The binder covers a surface of a YdhG-like domain-containing protein from Bacteroidota where strands present aromatic and methionine side chains. Loops around them add a phenylalanine, an isoleucine and several polar and charged groups.

Target sequence: MPTNLESFYIQQDEPLRSYFISLRDIILQHDKDITNAWKFNMPFFLYKGKMFCYIWTHKKRQQPFIGFSEGKRMEHPGLTFENRSRIKIMILDAGKELPVNTIKQVLDMAIELVKRDL

Starting minibinder, 68 residues: QEEEYSIEDLLEDAREVIKYMSEDGRRKAERLIKKLESQDDEDGRRAAFEELSAFLRNFFEYDDVDDQ

Structure prediction before any mutation:
């Protein structure tokens, strides 16, 4: 695993730091085949080696989001294109509790697409 | 043993990512891939690596890279 991944989590100011750490843990614990990787200076999540989502800070909103690379193939009220054409994002609020059940629903959808494409 | 994120890793990731891009984004990504592959010294490789990395990161941040 690249060492820069840890610096992403450690270098955030609160409340984002704790929020991203919790978000990472929720994603990793969702399925034993999920791993966290550092790609192009961003934290990605892989299912059996295939990237399917990432986490980042929304620039205008200054809030965390999860991006889904197969978003165009996914429909869920928690996902939006905004100005994107293929990726959909779930915008989160670091000042509130993580919407764990919603996140798990969307993770299931994303992983099913990866499984189908394998 | 942890491995560094190598040129080979970036090229593999780039080839996967271009499948999600617009035609213009794909063409630019392919140009940057070829540029990186064509470098014959360390300074040129580092610069091309950083350029391709930044291009891919901007895609995931904003999606459309035609204006990047």
């Amino acid at each position: 695993m690249p060492t820069n991944l840890e610096s992403f989590y450690i270098q955030q100011d609160e409340p984002l730091r704790s929020y991203f750490i919790s978000l990472r843990d929720i994603i990793l614990q969702h399925d034993k085949d999920i791993t966290n990787a550092w790609k192009f200076n961003m934290p990605f999540f892989l299912y059996k080696g295939k990237m399917f989502c990432y986490i980042w800070t929304h620039k205008k909103r200054q809030q965390p989001f999860i991006g889904f690379s197969e978003g165009k193939r996914m429909e869920h009220p928690g996902l939006t294109f905004e100005n994107r054409s293929r990726i959909k994002i779930m915008i989160l609020d670091a000042g509130k509790e993580l919407p764990v059940n919603t996140i798990k629903q969307v993770l299931d959808m994303a992983i099913e697409l990866v499984k189908r494409d394998l | 043993q942890e491995e560094e994120y190598s040129i080979e890793d970036l090229l593999e990731d780039a080839r996967e990512v271009i499948k999600y891009m617009s035609e213009d984004g794909r063409r630019k990504a392919e140009r940057l891939i070829k540029k990186l592959e064509s470098q014959d010294d360390e300074d040129g490789r580092r610069a091309a690596f950083e350029e391709l990395s930044a291009f891919l990161r901007n895609f995931f941040e904003y999606d459309d890279v035609d204006d990047q």

Binder helices 1 and 3 meet around target Phe40, and the loop after helix 3 runs past target Arg84 and Ser85. All structures and effects described here come from structure prediction, with no measurement of binding. Each step alters the parent, meaning the best design so far.

## Step 1: Position 13

Asp13→Ala is expected to reduce affinity. In binder helix 1, Asp13 rests against target Lys39 and Phe40 and forms a salt bridge with the lysine. Alanine cannot pair with that charge, a plausible cause, although the variant cannot be placed reliably on the target. The parent keeps Asp13.

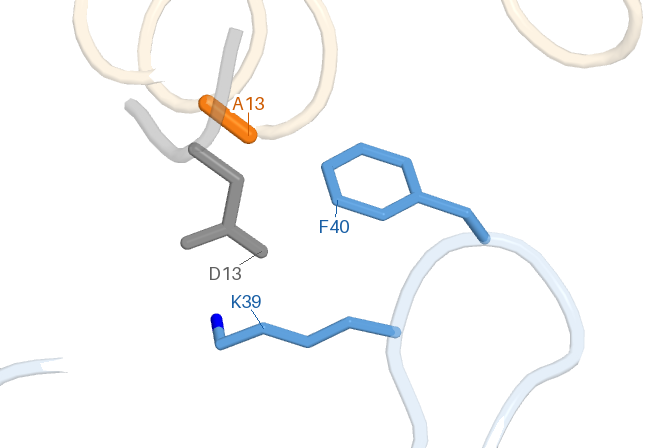
Asp13→Ala beside target Lys39 and Phe40, with the old side chain gray, the new one orange and target residues blue. These views use one predicted model apiece and draw its polar contacts as dashes; the text goes by what most predictions agree on, which may be fewer bonds.

## Step 2: Positions 59 and 60

With Phe59→Trp and Phe60→Met in helix 3, the design is predicted to bind far worse and is dropped. In the parent, Phe59 touches target Ile87, while Phe60 sits among target Phe40, Met42, Phe44, Tyr54 and Ile87. A flexible methionine may fill this hydrophobic pocket poorly, or tryptophan may crowd its edge; the variant's placement is too uncertain to tell.

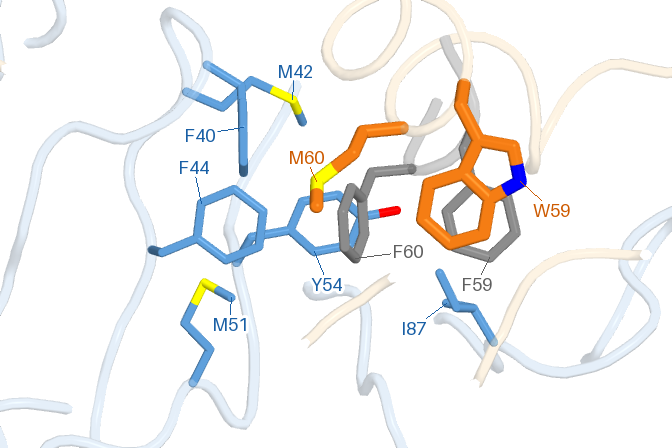
Phe59→Trp and Phe60→Met with target Phe40, Met42, Phe44, Met51, Tyr54 and Ile87.

## Step 3: Positions 2, 3, 13 and 20

Glu2→Met, Glu3→Val, Asp13→Trp and Tyr20→Ser together are expected to make a weaker binder. Near the binder's N terminus, Met2 makes no lasting contact and Val3 meets target Ala37. Trp13 reaches target Leu46 and Met51 but gives up the salt bridge. In helix 1, Ser20 retains target Arg86 while losing Ser69 and a hydrogen bond to Glu70, and binder Arg57 loses its bond to the target Phe40 backbone. The added nonpolar contact apparently fails to repay these losses, and the parent stands.

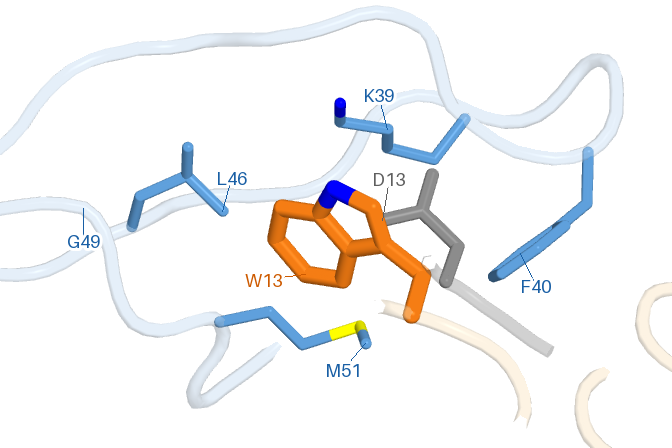
Asp13→Trp with target Lys39, Phe40, Leu46 and Met51.

## Step 4: Positions 20 and 60

The pair Tyr20→Leu and Phe60→Tyr is expected to enhance affinity, and both replacements pass into the parent. Tyr60 keeps the same pocket neighbors and the backbone hydrogen bond to target Tyr54, with no new bond seen for its hydroxyl. Leu20 touches target Arg86 but leaves Ser69 and Glu70. These contacts neither explain the gain nor assign it to one replacement.

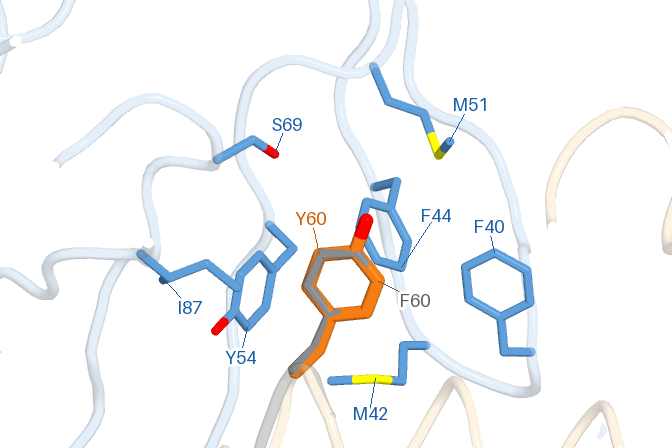
Phe60→Tyr among target Phe40, Met42, Phe44, Tyr54, Ser69 and Ile87.

## Step 5: Positions 16, 19, 60 and 62

A variant carrying Glu16→Phe, Lys19→Leu, Tyr60→Leu and Tyr62→His is predicted to bind worse and is set aside. Phe16 gains contact with target Met51 and Ser69, while positions 19 and 62 keep their respective target neighbors, Arg86 and Lys59. Leu60 stays in the pocket but no longer reaches target Ile87. An aromatic ring may fill this space better, though the other replacements could contribute.

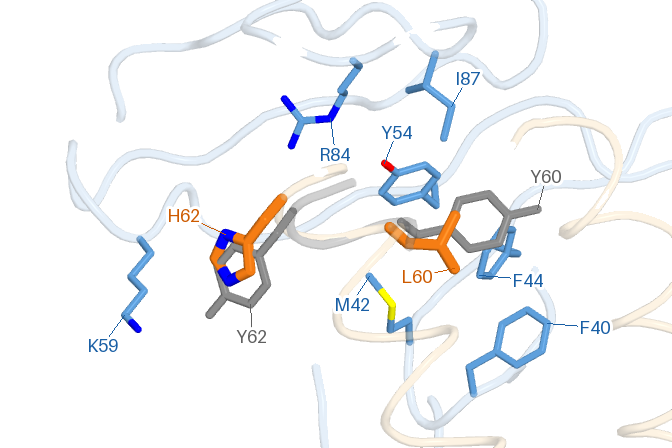
Tyr60→Leu and Tyr62→His with target Phe40, Met42, Phe44, Tyr54, Lys59 and Ile87.

## Step 6: Positions 10 and 13

Combining Leu10→Val with Asp13→Tyr in helix 1 is expected to reduce affinity sharply. The shorter Val10 only grazes target Phe40, and Tyr13 reaches target Met51 at the cost of the salt bridge. The bond from binder Arg57 to the Phe40 backbone also disappears. Looser packing and the lost charge pair may both matter. Neither replacement is kept.

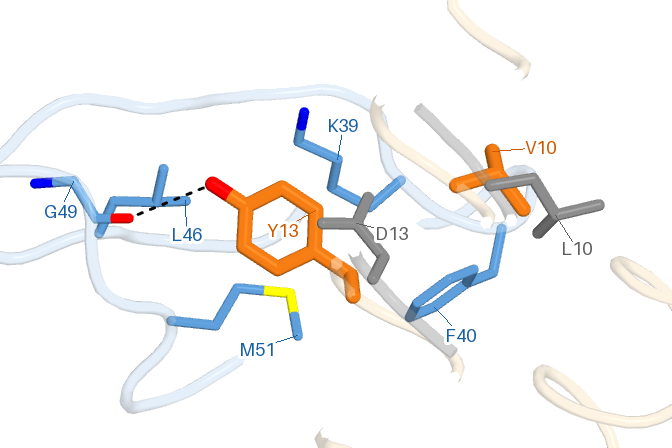
Leu10→Val and Asp13→Tyr near target Lys39, Phe40, Leu46 and Met51.

## Step 7: Positions 57, 59, 61 and 63

After Arg57→Tyr, Phe59→Leu, Glu61→Leu and Asp63→Gly, predicted affinity is about the same, so the parent remains. Tyr57 exchanges target Phe40 for Trp56, and Leu59 still touches target Ile87. Leu61 lies against Trp56 without glutamate's hydrogen bond, while Gly63, in the loop, loses the bond to the target Ser85 backbone. New packing may offset the lost polar interactions.

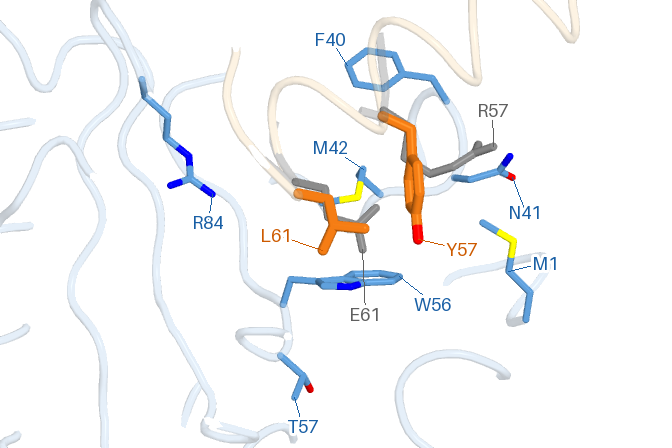
Arg57→Tyr and Glu61→Leu with target Phe40, Asn41, Met42, Trp56 and Arg84.

## Step 8: Position 57

Arg57→Lys alone is expected to give a stronger binder, which becomes the parent. From helix 3, lysine keeps contact with target Phe40, Asn41 and Met42 and adds Trp56, while binder Asp13 gains target Met51. The hydrogen bond to the Phe40 backbone is lost and so appears dispensable. Since the charge is unchanged, the slimmer side chain may simply fit better.

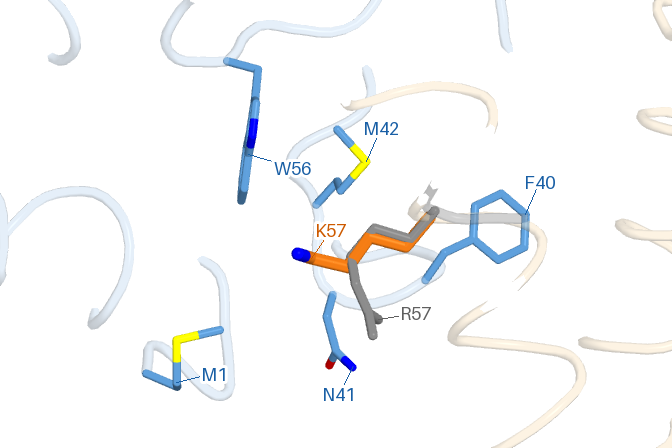
Arg57→Lys beside target Phe40, Asn41, Met42 and Trp56.

## Step 9: Position 60

The Tyr60→Gly variant is predicted to bind far worse, and no dependable arrangement of its complex emerges. Glycine removes the ring that occupies the target's hydrophobic pocket and may also destabilize helix 3. This single replacement supports a role for Tyr60 as an anchor, and the tyrosine stays.

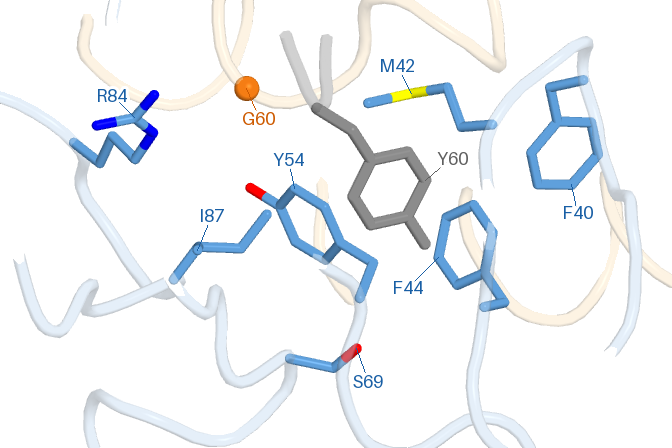
Tyr60→Gly, laid onto the parent's pose, with target Phe40, Met42, Phe44, Tyr54 and Ile87.

## Step 10: Position 17

Val17→Ala leaves expected affinity essentially unchanged. The smaller helix 1 side chain loses steady contact with target Phe40, while binder Ser53 gains contact with that residue. Packing from position 17 therefore seems replaceable, but the parent retains valine.

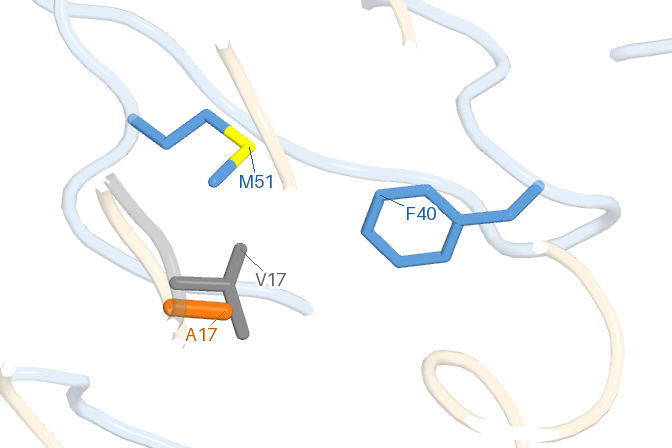
Val17→Ala near target Phe40 and Met51.

## Step 11: Positions 14, 22, 56 and 61

Together, Ala14→Ser, Ser22→Gly, Leu56→Val and Glu61→Leu are expected to enhance affinity, and all are carried forward. Leu61 gives up a hydrogen bond to target Trp56 but lies against both Trp56 and Met42, a surface suited to a nonpolar side chain, and its backbone bonds to target Arg84. Val56 maintains contact with target Phe40, while Ser14 and Gly22 brush target Phe40 and Arg86, respectively. Binder Asp63 gains hydrogen bonds to the target backbone at Arg86 and Ile87. Better packing and a better seated loop could both contribute.

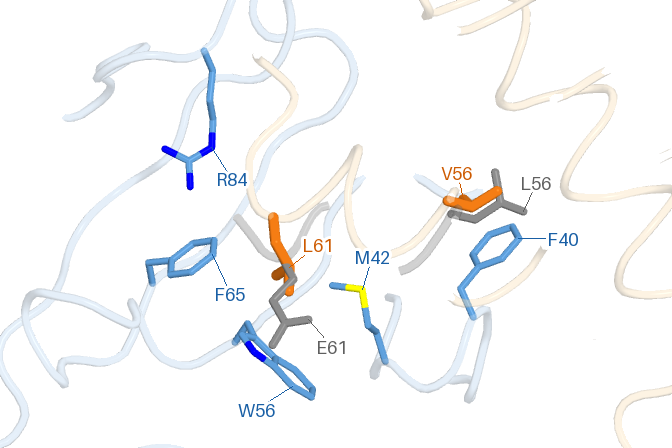
Glu61→Leu and Leu56→Val with target Phe40, Met42, Trp56, Phe65 and Arg84.

## Step 12: Positions 20 and 66

With Leu20→Phe and Asp66→Gly, the design is expected to be a weaker binder and is not adopted. Phe20 keeps a backbone hydrogen bond to target Arg86 and adds contact with Ser69 and Glu70. In the binder's tail, Gly66 loses only a glancing contact with Arg86. The contacts offer little explanation, though removing negative charge near an arginine may be costly.

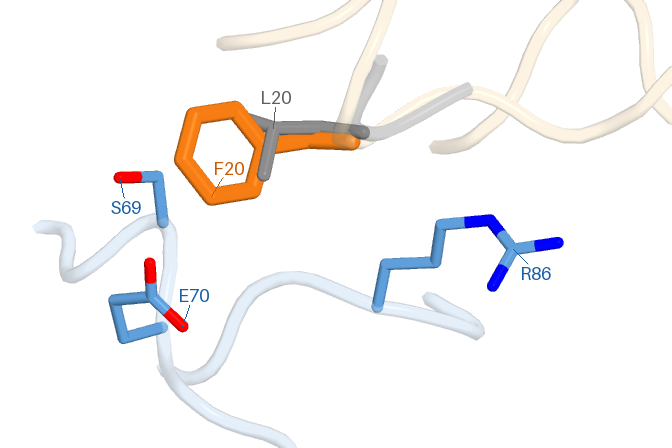
Leu20→Phe beside target Ser69, Glu70 and Arg86.

## Step 13: Positions 30 and 49

Glu30→Leu in helix 2 and Phe49→Tyr in helix 3 yield a design predicted to bind better, the new parent. Neither position has a persistent target contact before or after. An effect on the binder's own fold is possible, but the interface does not reveal the cause.

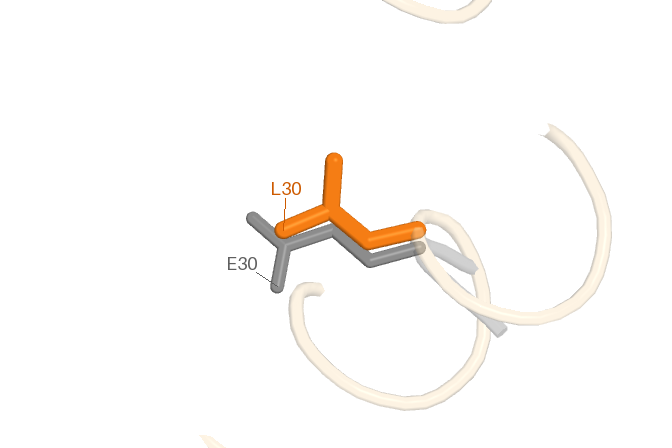
Glu30→Leu, with no target residue close enough to be drawn.

## Step 14: Position 13

In this parent, Asp13→Ala is expected to reduce affinity greatly. Alanine still touches target Phe40 but loses Met51 and Lys39, including the salt bridge. The result agrees with step 1 and suggests that the charge pair remains important in the remodelled interface. Asp13 is retained.

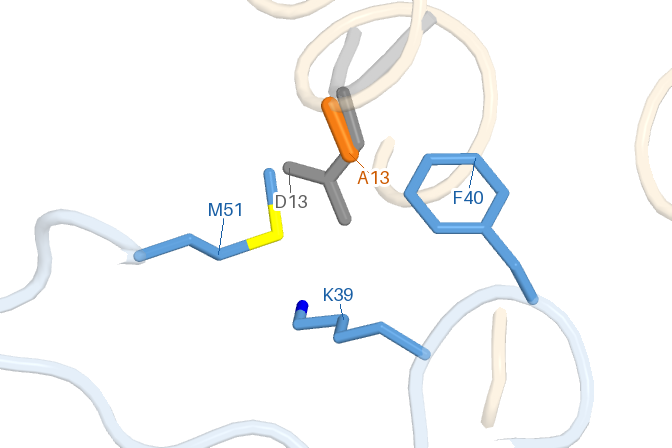
Asp13→Ala with target Lys39, Phe40 and Met51.

## Step 15: Positions 13 and 64

When Asp13→Ala is joined by Asp64→Asn, the variant is predicted to bind worse than the parent and is discarded. Ala13 keeps target Phe40 and Met51 here, yet both it and binder Tyr5 lose target Lys39, pointing again to the lysine. In the tail, Asn64 also loses a backbone hydrogen bond to target Ser85.

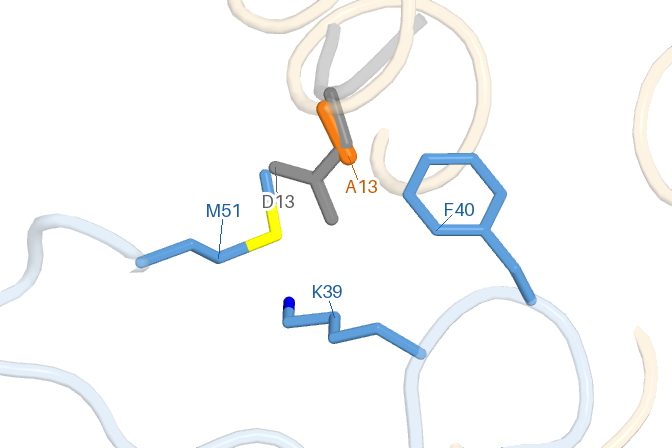
Asp13→Ala beside target Lys39, Phe40 and Met51.

## Step 16: Positions 4, 10, 53 and 60

The set Glu4→Asp, Leu10→Val, Ser53→Glu and Tyr60→Phe is expected to reduce affinity, leaving the parent in place. Binder Glu4 lies against target Thr3, Asn4 and Trp38 and hydrogen-bonds to Asn4 and the Leu5 backbone. Aspartate, one methylene shorter, holds none of these. Val10 and Phe60 preserve their contacts, and Glu53 gains a hydrogen bond to target Asn41. Lost reach at position 4 is thus a plausible cause, though it is not tested alone.

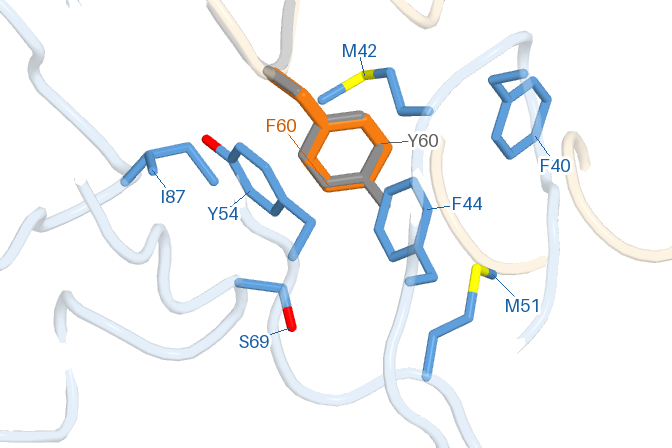
Tyr60→Phe among target Phe40, Met42, Phe44, Tyr54 and Ile87.

## Step 17: Positions 13 and 43

Pairing Asp13→Ala with Asp43→Ile is expected to produce a weaker binder. Position 43 in helix 3 makes no regular target contact with either side chain. Ala13 loses target Met51 and the salt bridge, probably the main cost, and binder Tyr5 again leaves target Lys39. The parent is unchanged.

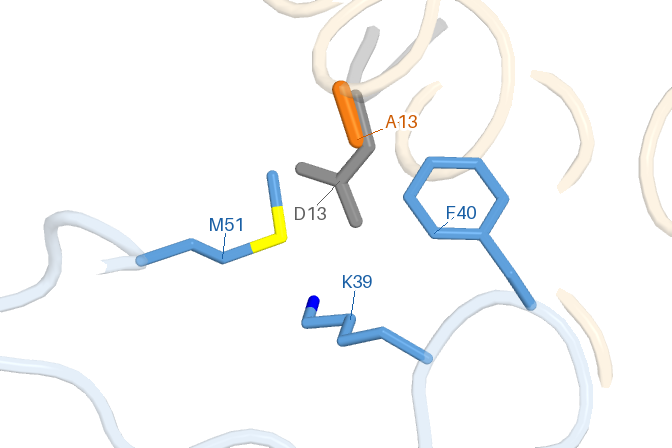
Asp13→Ala near target Lys39, Phe40 and Met51.

## Step 18: Position 61

With Leu61→Met, the design is predicted to bind worse, so leucine stays. Methionine keeps target Trp56 and the backbone bond to Arg84 but loses Met42. Binder Lys57 also loses its bond to the target Asn41 backbone, and binder Phe59 leaves target Arg86. Since leucine and methionine are both nonpolar, the branched shape seems to matter.

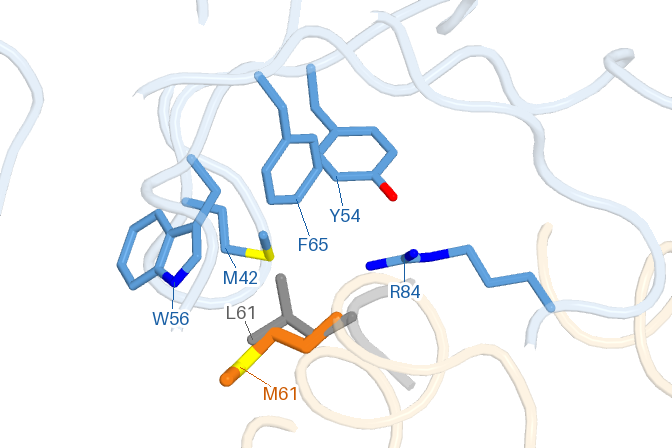
Leu61→Met with target Met42, Tyr54, Trp56, Phe65 and Arg84.

## What the predictions favor

The best design is the parent established in step 13, expected to be a far stronger binder than the start. It carries Ala14→Ser, Tyr20→Leu, Ser22→Gly, Glu30→Leu, Phe49→Tyr, Leu56→Val, Arg57→Lys, Phe60→Tyr and Glu61→Leu.

Final sequence: QEEEYSIEDLLEDSREVIKLMGEDGRRKALRLIKKLESQDDEDGRRAAYEELSAFVKNFYLYDDVDDQ

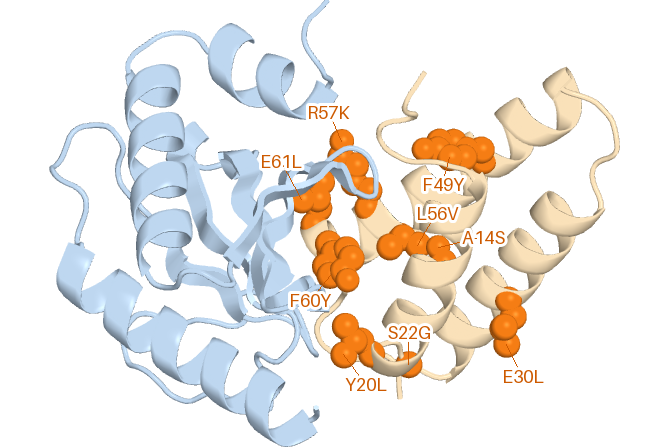
The final complex, with the target pale blue, the binder pale orange and side chains that differ from the start as orange spheres.

The predictions favor an aromatic anchor at binder position 60, tyrosine in the best design, for the pocket formed by target Phe40, Met42, Phe44, Tyr54 and Ile87. Beside it, against target Met42 and Trp56, they prefer lysine to arginine at 57 and leucine to methionine at 61. Aliphatic side chains at binder positions 10, 17 and 56 surround target Phe40, with alanine tolerated at 17.

Around this core, the favored design pairs binder Asp13 with target Lys39, extends Glu4 to the target's N-terminal region, and lays an acidic tail, including Asp63, Asp64 and Asp67, along the target loop from Arg84 to Ile87. The models argue most clearly against removing the charge at 13 or the side chain at 60, and more tentatively against shortening Glu4. Variants that add aromatic bulk at 13, 16 or 20, always alongside other replacements, gain contacts yet are predicted to bind worse, so extra contact alone is a poor guide on this surface.